An arginine on an exposed strand offers a binder both a charged side chain and a backbone to hydrogen-bond with. It belongs to our target, a TonB C-terminal domain-containing protein from the Bacteroidota/Chlorobiota group. The binder is a 116-residue nanobody, numbered sequentially rather than by an antibody scheme. Every structure and outcome here is computed, and none is measured.

Target sequence: MAKSIFLLFFSFFLFSSAYSQDVLKSAEQMPEPVGGLKAFYDYISANLKYPEDAKAKKIEGRVHVTFIVEADGSLSNVQVSKGLGSGCDEEAIRLIKSAPKWSAGKQGGSPVRVEVTRPITFKL

Starting nanobody: EVQLVESGGGLVQAGGSLRLFCAASGFDFGYYEMAWLRQAPGKRREWVALIDYLGIPEYADSVKDRFTISRDNAKNTVSLQMNSLKPEDTAIYFCARETESGGLLWGQGTQVTVSS

Predicted complex (target, then binder):
Amino acid sequence: MAKSIFLLFFSFFLFSSAYSQDVLKSAEQMPEPVGGLKAFYDYISANLKYPEDAKAKKIEGRVHVTFIVEADGSLSNVQVSKGLGSGCDEEAIRLIKSAPKWSAGKQGGSPVRVEVTRPITFKL
Amino acid sequence: EVQLVESGGGLVQAGGSLRLFCAASGFDFGYYEMAWLRQAPGKRREWVALIDYLGIPEYADSVKDRFTISRDNAKNTVSLQMNSLKPEDTAIYFCARETESGGLLWGQGTQVTVSS
């Protein structure tokens, strides 16, 4: 009786852990910035530090940053998927790494890990 | 409900120009990146141009220097000025809006036909 109870707990724990580790590119409910795009763009606008080299060269455009929205809403694995150079790529990564948490994506009512790509705009 | 309504398509001779318009409703337009996509017969839908909420555009290489995307946040419209049109530009053109996670939602499209 006691050994059977331990096996049931072990099986349940393993199934839960395995499912929660996958990274999806699409989910029933996609992750979103808390406060929506307005809050996200307000954060970017308030915190973006234009690289001096990019400013001097009058470089404008967007950096595409890919990251994982974790099940707890934290942002991880932050990478530039399409860069602009002249320090903009590094600044875009810094902005995402320092960003407030997002609302996690959901699949079947459960929070899941989702990969997201967002553009960060550099305009003088 | 989000709605994107394209207009301005038609038949034009090669070398000619057209201006497409997109009327947007059902969302806070000024905070969204907008785009134009196109789909030629028997081809996959492809990206043409983007314009972000600050007005910074990006273009596919095939249309760079010929097409200009613009937005009017007061009227909730996006437009695409298409110059030096080629038969290869023949397609259904779709207005699109970004989603929060980087995807796109698009409208019903408007036909552009470029005759040689």

That arginine, target Arg118, meets the binder's CDR3 loop. CDR1 rests against a target helix at Leu37 and Lys38, while CDR2 reaches target Tyr41, Arg62, Thr121 and Lys123. Each step mutates the best design so far and is compared with it, and only improvements carry forward.

Does Leu54Pro render the binder less effective at binding the target? Yes, it is predicted to be less effective. In CDR2, Leu54 lies against target Thr121 and Lys123, with a backbone hydrogen bond to the latter. The variant cannot be placed reliably, but proline's rigid ring may distort this stretch of backbone.

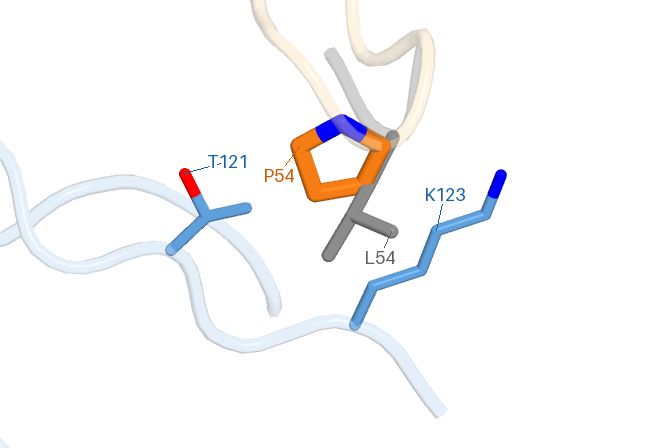
Leu54Pro is shown with the old side chain gray, the new one orange, and target Thr121 and Lys123 blue. Each close-up shows one of several predicted models, with close polar atoms joined by dashes; the text counts only contacts that most of the models share.

Would a variant with Tyr31Phe, Tyr32Gln, Asp52Asn and Tyr53Arg be preferred for engaging the target? No, the starting design is predicted to bind far better. Its tyrosines at 31, 32 and 53 cover target Lys38, Leu37 and Tyr41 respectively, while its Asp52 touches target Arg62 and hydrogen-bonds to Thr121. No trustworthy pose emerges. Losing aromatic cover on the helix may hurt, though no single mutation can be blamed.

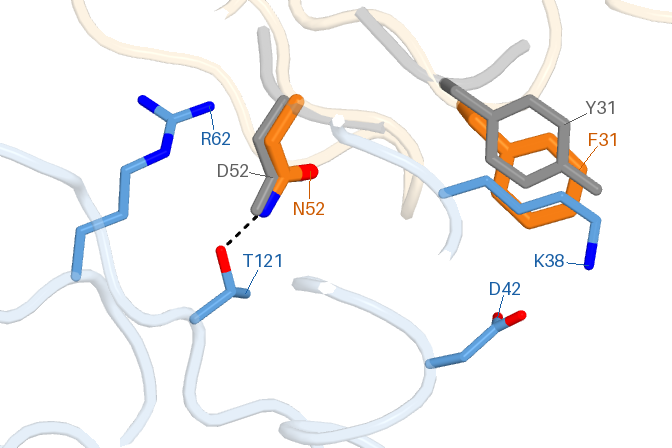
Asp52Asn and Tyr31Phe appear with target Lys38, Asp42, Arg62 and Thr121.

Say we put Tyr53Ala, Glu58Asp, Glu98Pro and Ser101Thr into the binder: gain, loss, or no real change? A large predicted loss, with the pose unresolved. Originally, binder Tyr53 touches target Tyr41, Glu58 pairs with target Arg62, and Ser101 meets target Met30. Binder Glu98 touches target Leu37, hydrogen-bonds to Tyr41 and forms a salt bridge with Arg118. Proline cannot supply those polar links, one possible cause among several.

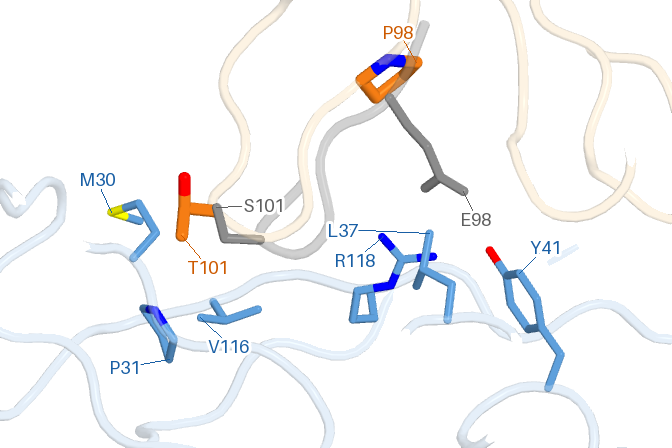
Ser101Thr and Glu98Pro are overlaid on the earlier pose beside target Met30, Leu37, Tyr41 and Arg118.

Does Tyr31His make this binder stickier? No, it is modelled as less sticky, and its placement is uncertain. Tyr31 in CDR1 leans on target Lys38, and histidine's smaller, more polar ring may cover the lysine's long carbon chain less well.

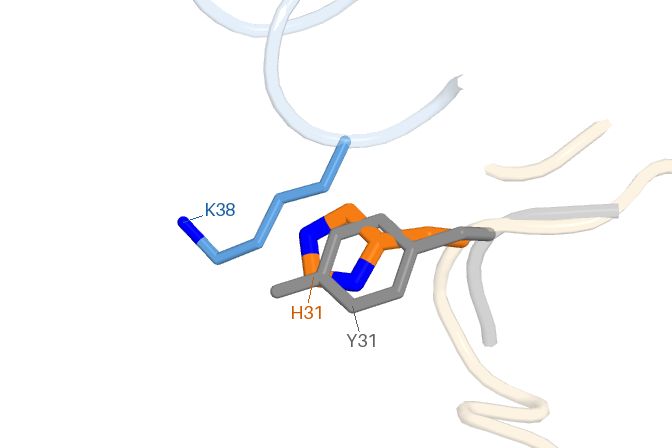
Tyr31His is drawn beside target Lys38.

Does binding survive Glu33Tyr and Ile56Trp intact? Yes, predicted binding is about the same, so the starting design stays. Binder position 33 trades its salt bridge with target Arg62 for packing against Tyr41 and Pro119 and a hydrogen bond to Thr121. Binder Trp56 keeps isoleucine's contacts with target Arg62, Thr121 and Lys123, and adds Glu60 and Gly61. The new contacts may simply offset the lost charge pair.

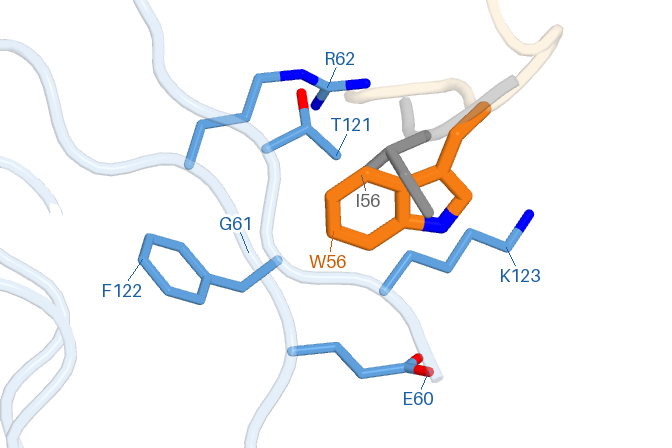
Ile56Trp sits among target Glu60, Gly61, Arg62, Thr121 and Lys123.

Where does a variant with Ile56Asn and Pro57Ile land relative to the best design so far? Above it in predicted binding, and both CDR2 mutations carry forward. Binder Asn56 loses the backbone hydrogen bond to target Arg62 and only grazes Thr121 and Lys123. Position 57 has no lasting contact before or after, so the contacts do not explain this gain.

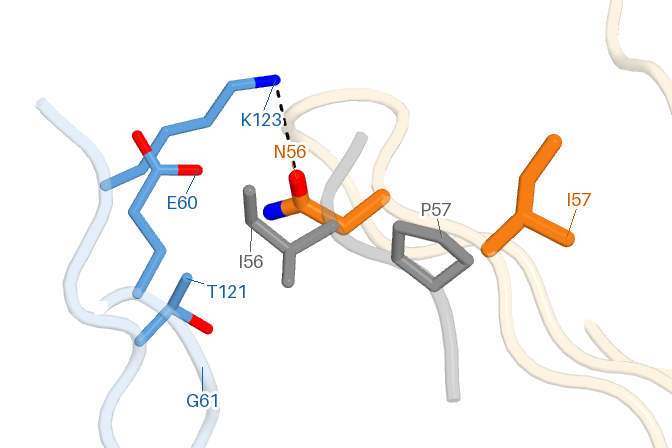
Ile56Asn and Pro57Ile appear with target Glu60, Gly61, Thr121 and Lys123.

Do Tyr31Phe and Asp52Glu render the binder less effective? Yes, far less in the prediction, which finds no dependable pose. Binder position 31 loses its hydroxyl beside target Lys38, and Asp52, by now only brushing target Thr121, grows by a carbon. The longer acid may fit poorly, but its effect is not isolated.

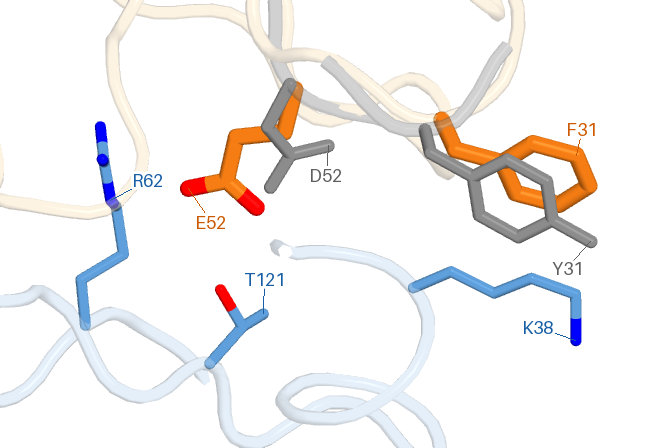
Tyr31Phe and Asp52Glu are overlaid on the earlier pose near target Lys38, Arg62 and Thr121.

Would the Glu100Ala variant be preferred over the best design so far? No, it is expected to bind less well. In CDR3, alanine keeps the packing against target Pro33 and Leu37 and the backbone hydrogen bond to Arg118, but loses touch with Glu32. Removing an acid beside another acid sounds helpful, yet here the lost packing may outweigh the relief.

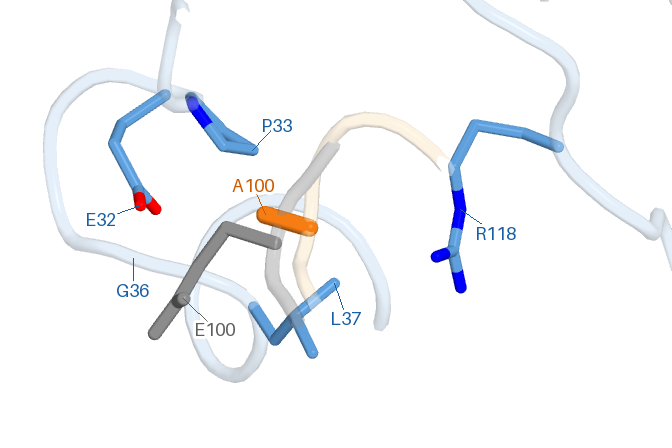
Glu100Ala is shown with target Glu32, Pro33, Leu37 and Arg118.

Say we introduce Tyr53Ile: gain, loss, or no real change? A large computed loss. Binder Tyr53 rests against target Tyr41, and the variant has no clear placement. In this version of the loop, a shorter, branched side chain may be a poor substitute for the ring.

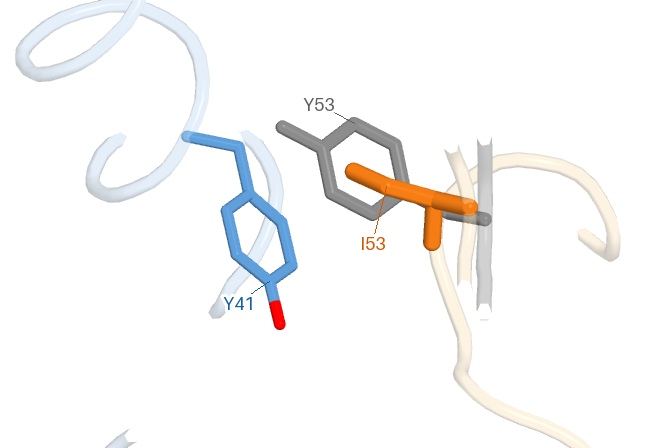
Tyr53Ile is drawn beside target Tyr41.

Does Thr99Tyr make the binder stickier? No, it is predicted to be much less sticky. Binder Thr99 makes a backbone hydrogen bond to target Arg118. A bulky ring might disturb the CDR3 shape behind that bond, though there is no reliable pose to check.

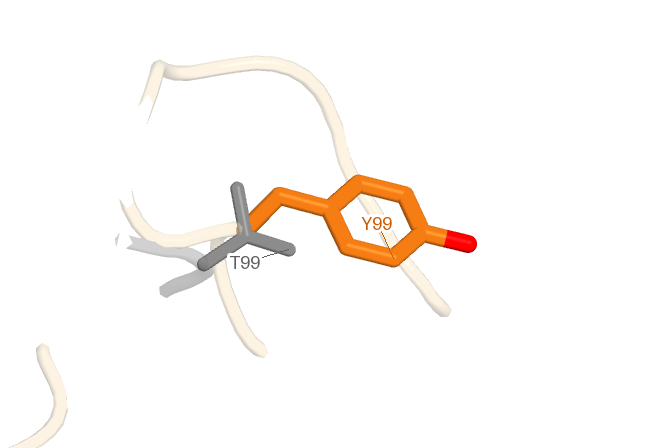
Thr99Tyr is shown with no target residue close enough to draw.

Does binding survive Tyr31Phe and Ser101Ala intact? No, it weakens in the model. Binder Phe31 still meets target Lys38, Ala101 keeps target Met30 and adds Val116, and binder Leu50 now reaches target Arg62. These contacts do not explain the decline, although either missing hydroxyl could matter.

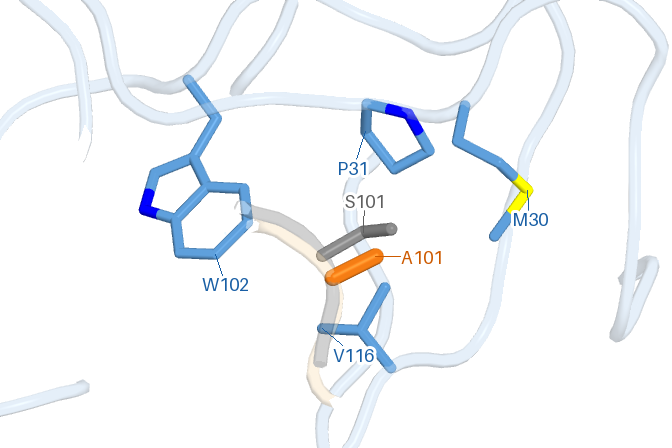
Ser101Ala appears with target Met30, Pro31, Trp102 and Val116.

Where does Ser101Met land relative to the best design so far? Far below it in predicted binding, with no settled pose. The binder's small serine tucks against target Met30, and there may be too little room for a long side chain.

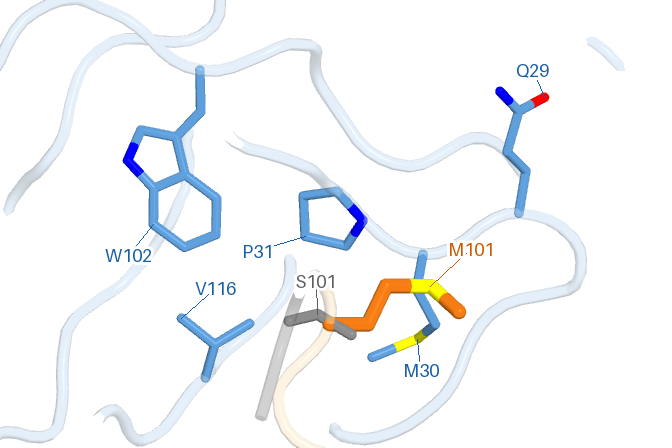
Ser101Met is overlaid on the earlier pose among target Met30, Pro31, Trp102 and Val116.

Do Tyr53Phe and Glu100Leu render the binder less effective? Yes, computed binding is much weaker. Binder position 53 loses its hydroxyl near target Tyr41, and position 100 puts a branched, oily group where glutamate meets target Glu32, Pro33 and Leu37. The variant's contacts are uncertain, and either mutation could be responsible.

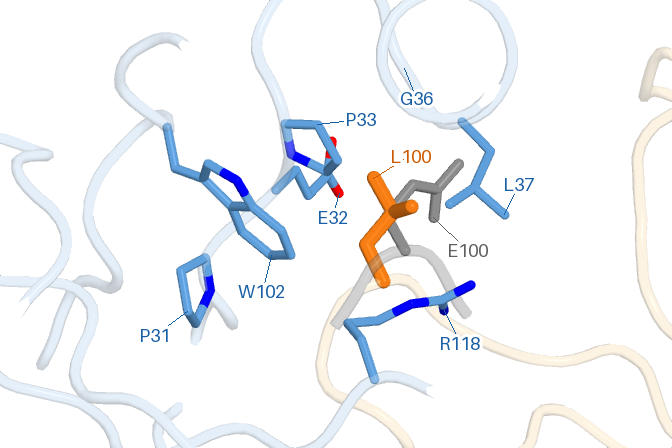
Glu100Leu is overlaid on the earlier pose beside target Glu32, Pro33, Leu37 and Arg118.

Would the Tyr31Val variant be preferred for engaging the target? No, the best design so far is predicted to bind better. Tyrosine's packing against target Lys38 gives way to glancing contact with Leu37, Lys38 and Tyr41. Valine seems too short, and a new hydrogen bond from binder Ser101 to the backbone of target Pro31 apparently does not compensate.

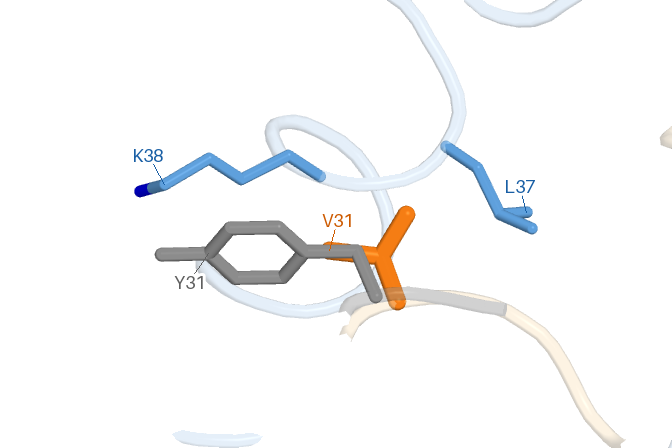
Tyr31Val is drawn with target Leu37 and Lys38.

Say we build in Asn56Phe: gain, loss, or no real change? A large predicted gain, and the mutation is kept. Where asparagine only skims target Thr121 and Lys123, phenylalanine lies across Glu60, Gly61, Arg62 and Thr121. Binder Leu50 also gains contact with target Arg62. Glycine has no side chain, so it plausibly leaves a flat patch that suits a ring.

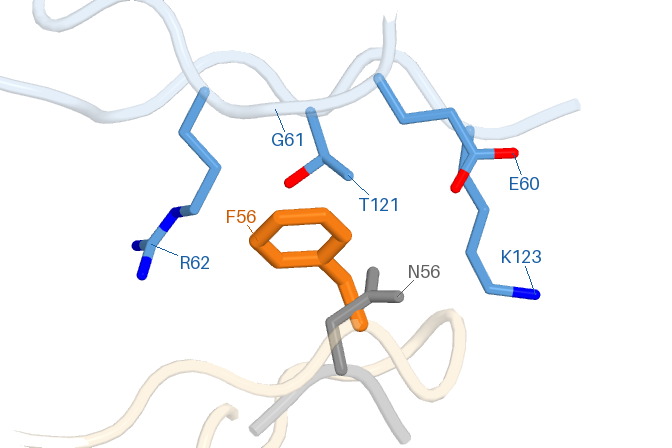
Asn56Phe sits among target Glu60, Gly61, Arg62, Thr121 and Lys123.

Does Glu100Ala make this updated binder stickier? No, it is modelled as about equally sticky and is not kept. Alanine again retains target Pro33, Leu37 and the backbone bond to Arg118, shedding both the packing and the like-charge encounter with Glu32. Binder Phe56 also loses touch with target Glu60. The earlier penalty is gone, suggesting that this mutation's effect depends on the surrounding design.

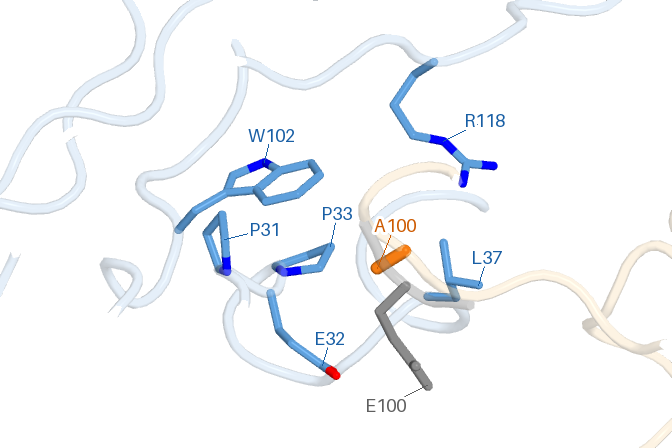
Glu100Ala appears with target Glu32, Pro33, Leu37 and Arg118.

Does binding survive Gly30Ser, Tyr53Ile, Phe56Tyr and Glu100Ala intact? Yes, it is predicted to improve, and all four are kept. Binder Ser30, like the glycine, makes no lasting contact. Ile53 still meets target Tyr41, and Tyr56 covers target Gly61, Arg62 and Thr121 but not Glu60. Binder Ala100 keeps glutamate's contacts, including target Glu32, without the like charge, while binder Glu58 loses its salt bridge to target Arg62. No one mutation earns the credit, and the contacts do not explain why Tyr53Ile, so costly alone, is tolerated here.

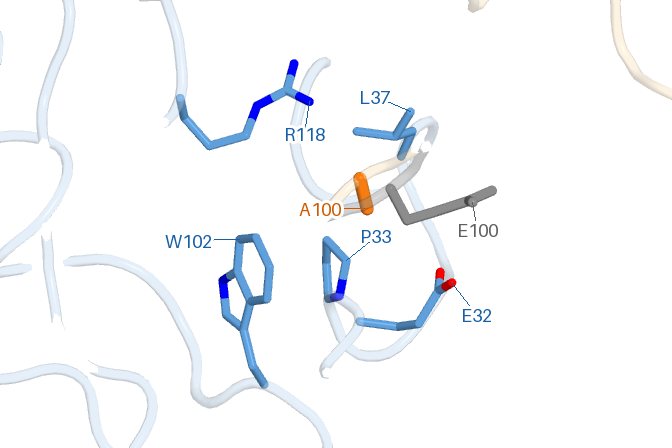
Glu100Ala is shown among target Pro31, Glu32, Pro33, Leu37, Trp102 and Arg118.

This design is the best overall, with a confidently modelled interface and far better predicted binding than the start. It carries Gly30Ser, Tyr53Ile, Ile56Tyr, Pro57Ile and Glu100Ala.

Final nanobody: EVQLVESGGGLVQAGGSLRLFCAASGFDFSYYEMAWLRQAPGKRREWVALIDILGYIEYADSVKDRFTISRDNAKNTVSLQMNSLKPEDTAIYFCARETASGGLLWGQGTQVTVSS

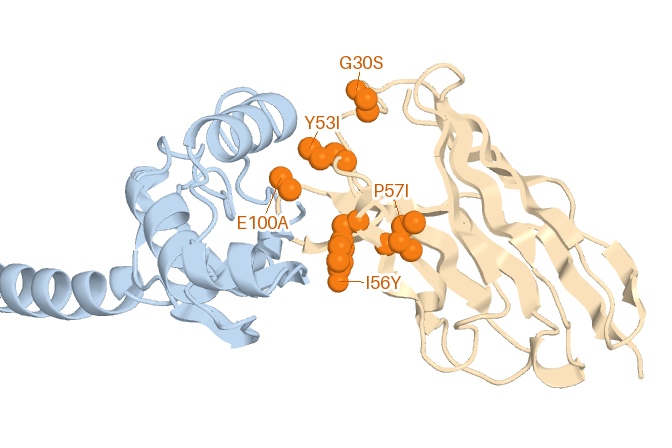
The final complex shows the target in pale blue, the binder in pale orange, and side chains that differ from the start as orange spheres.

What, then, does this target want? The predictions favor an aromatic ring at binder position 56, lying over target Gly61, Arg62 and Thr121. Phenylalanine has the clearest support, and tyrosine works in combination. They also favor tyrosine at binder position 31, over histidine or valine, against target Lys38. Position 53 needs to pack against target Tyr41, with isoleucine succeeding only alongside other mutations.

The favored designs keep binder Glu33 paired with target Arg62, Tyr32 on target Leu37, and Glu98 linked to target Tyr41 and Arg118. In CDR3, they hold that arginine through backbone bonds from Thr99 and a glutamate or alanine at 100, followed by a small serine against target Met30. The predictions argue against proline at binder position 54 and bulky replacements at 99 or 101, and they caution against assuming that a mutation behaves alike in every design.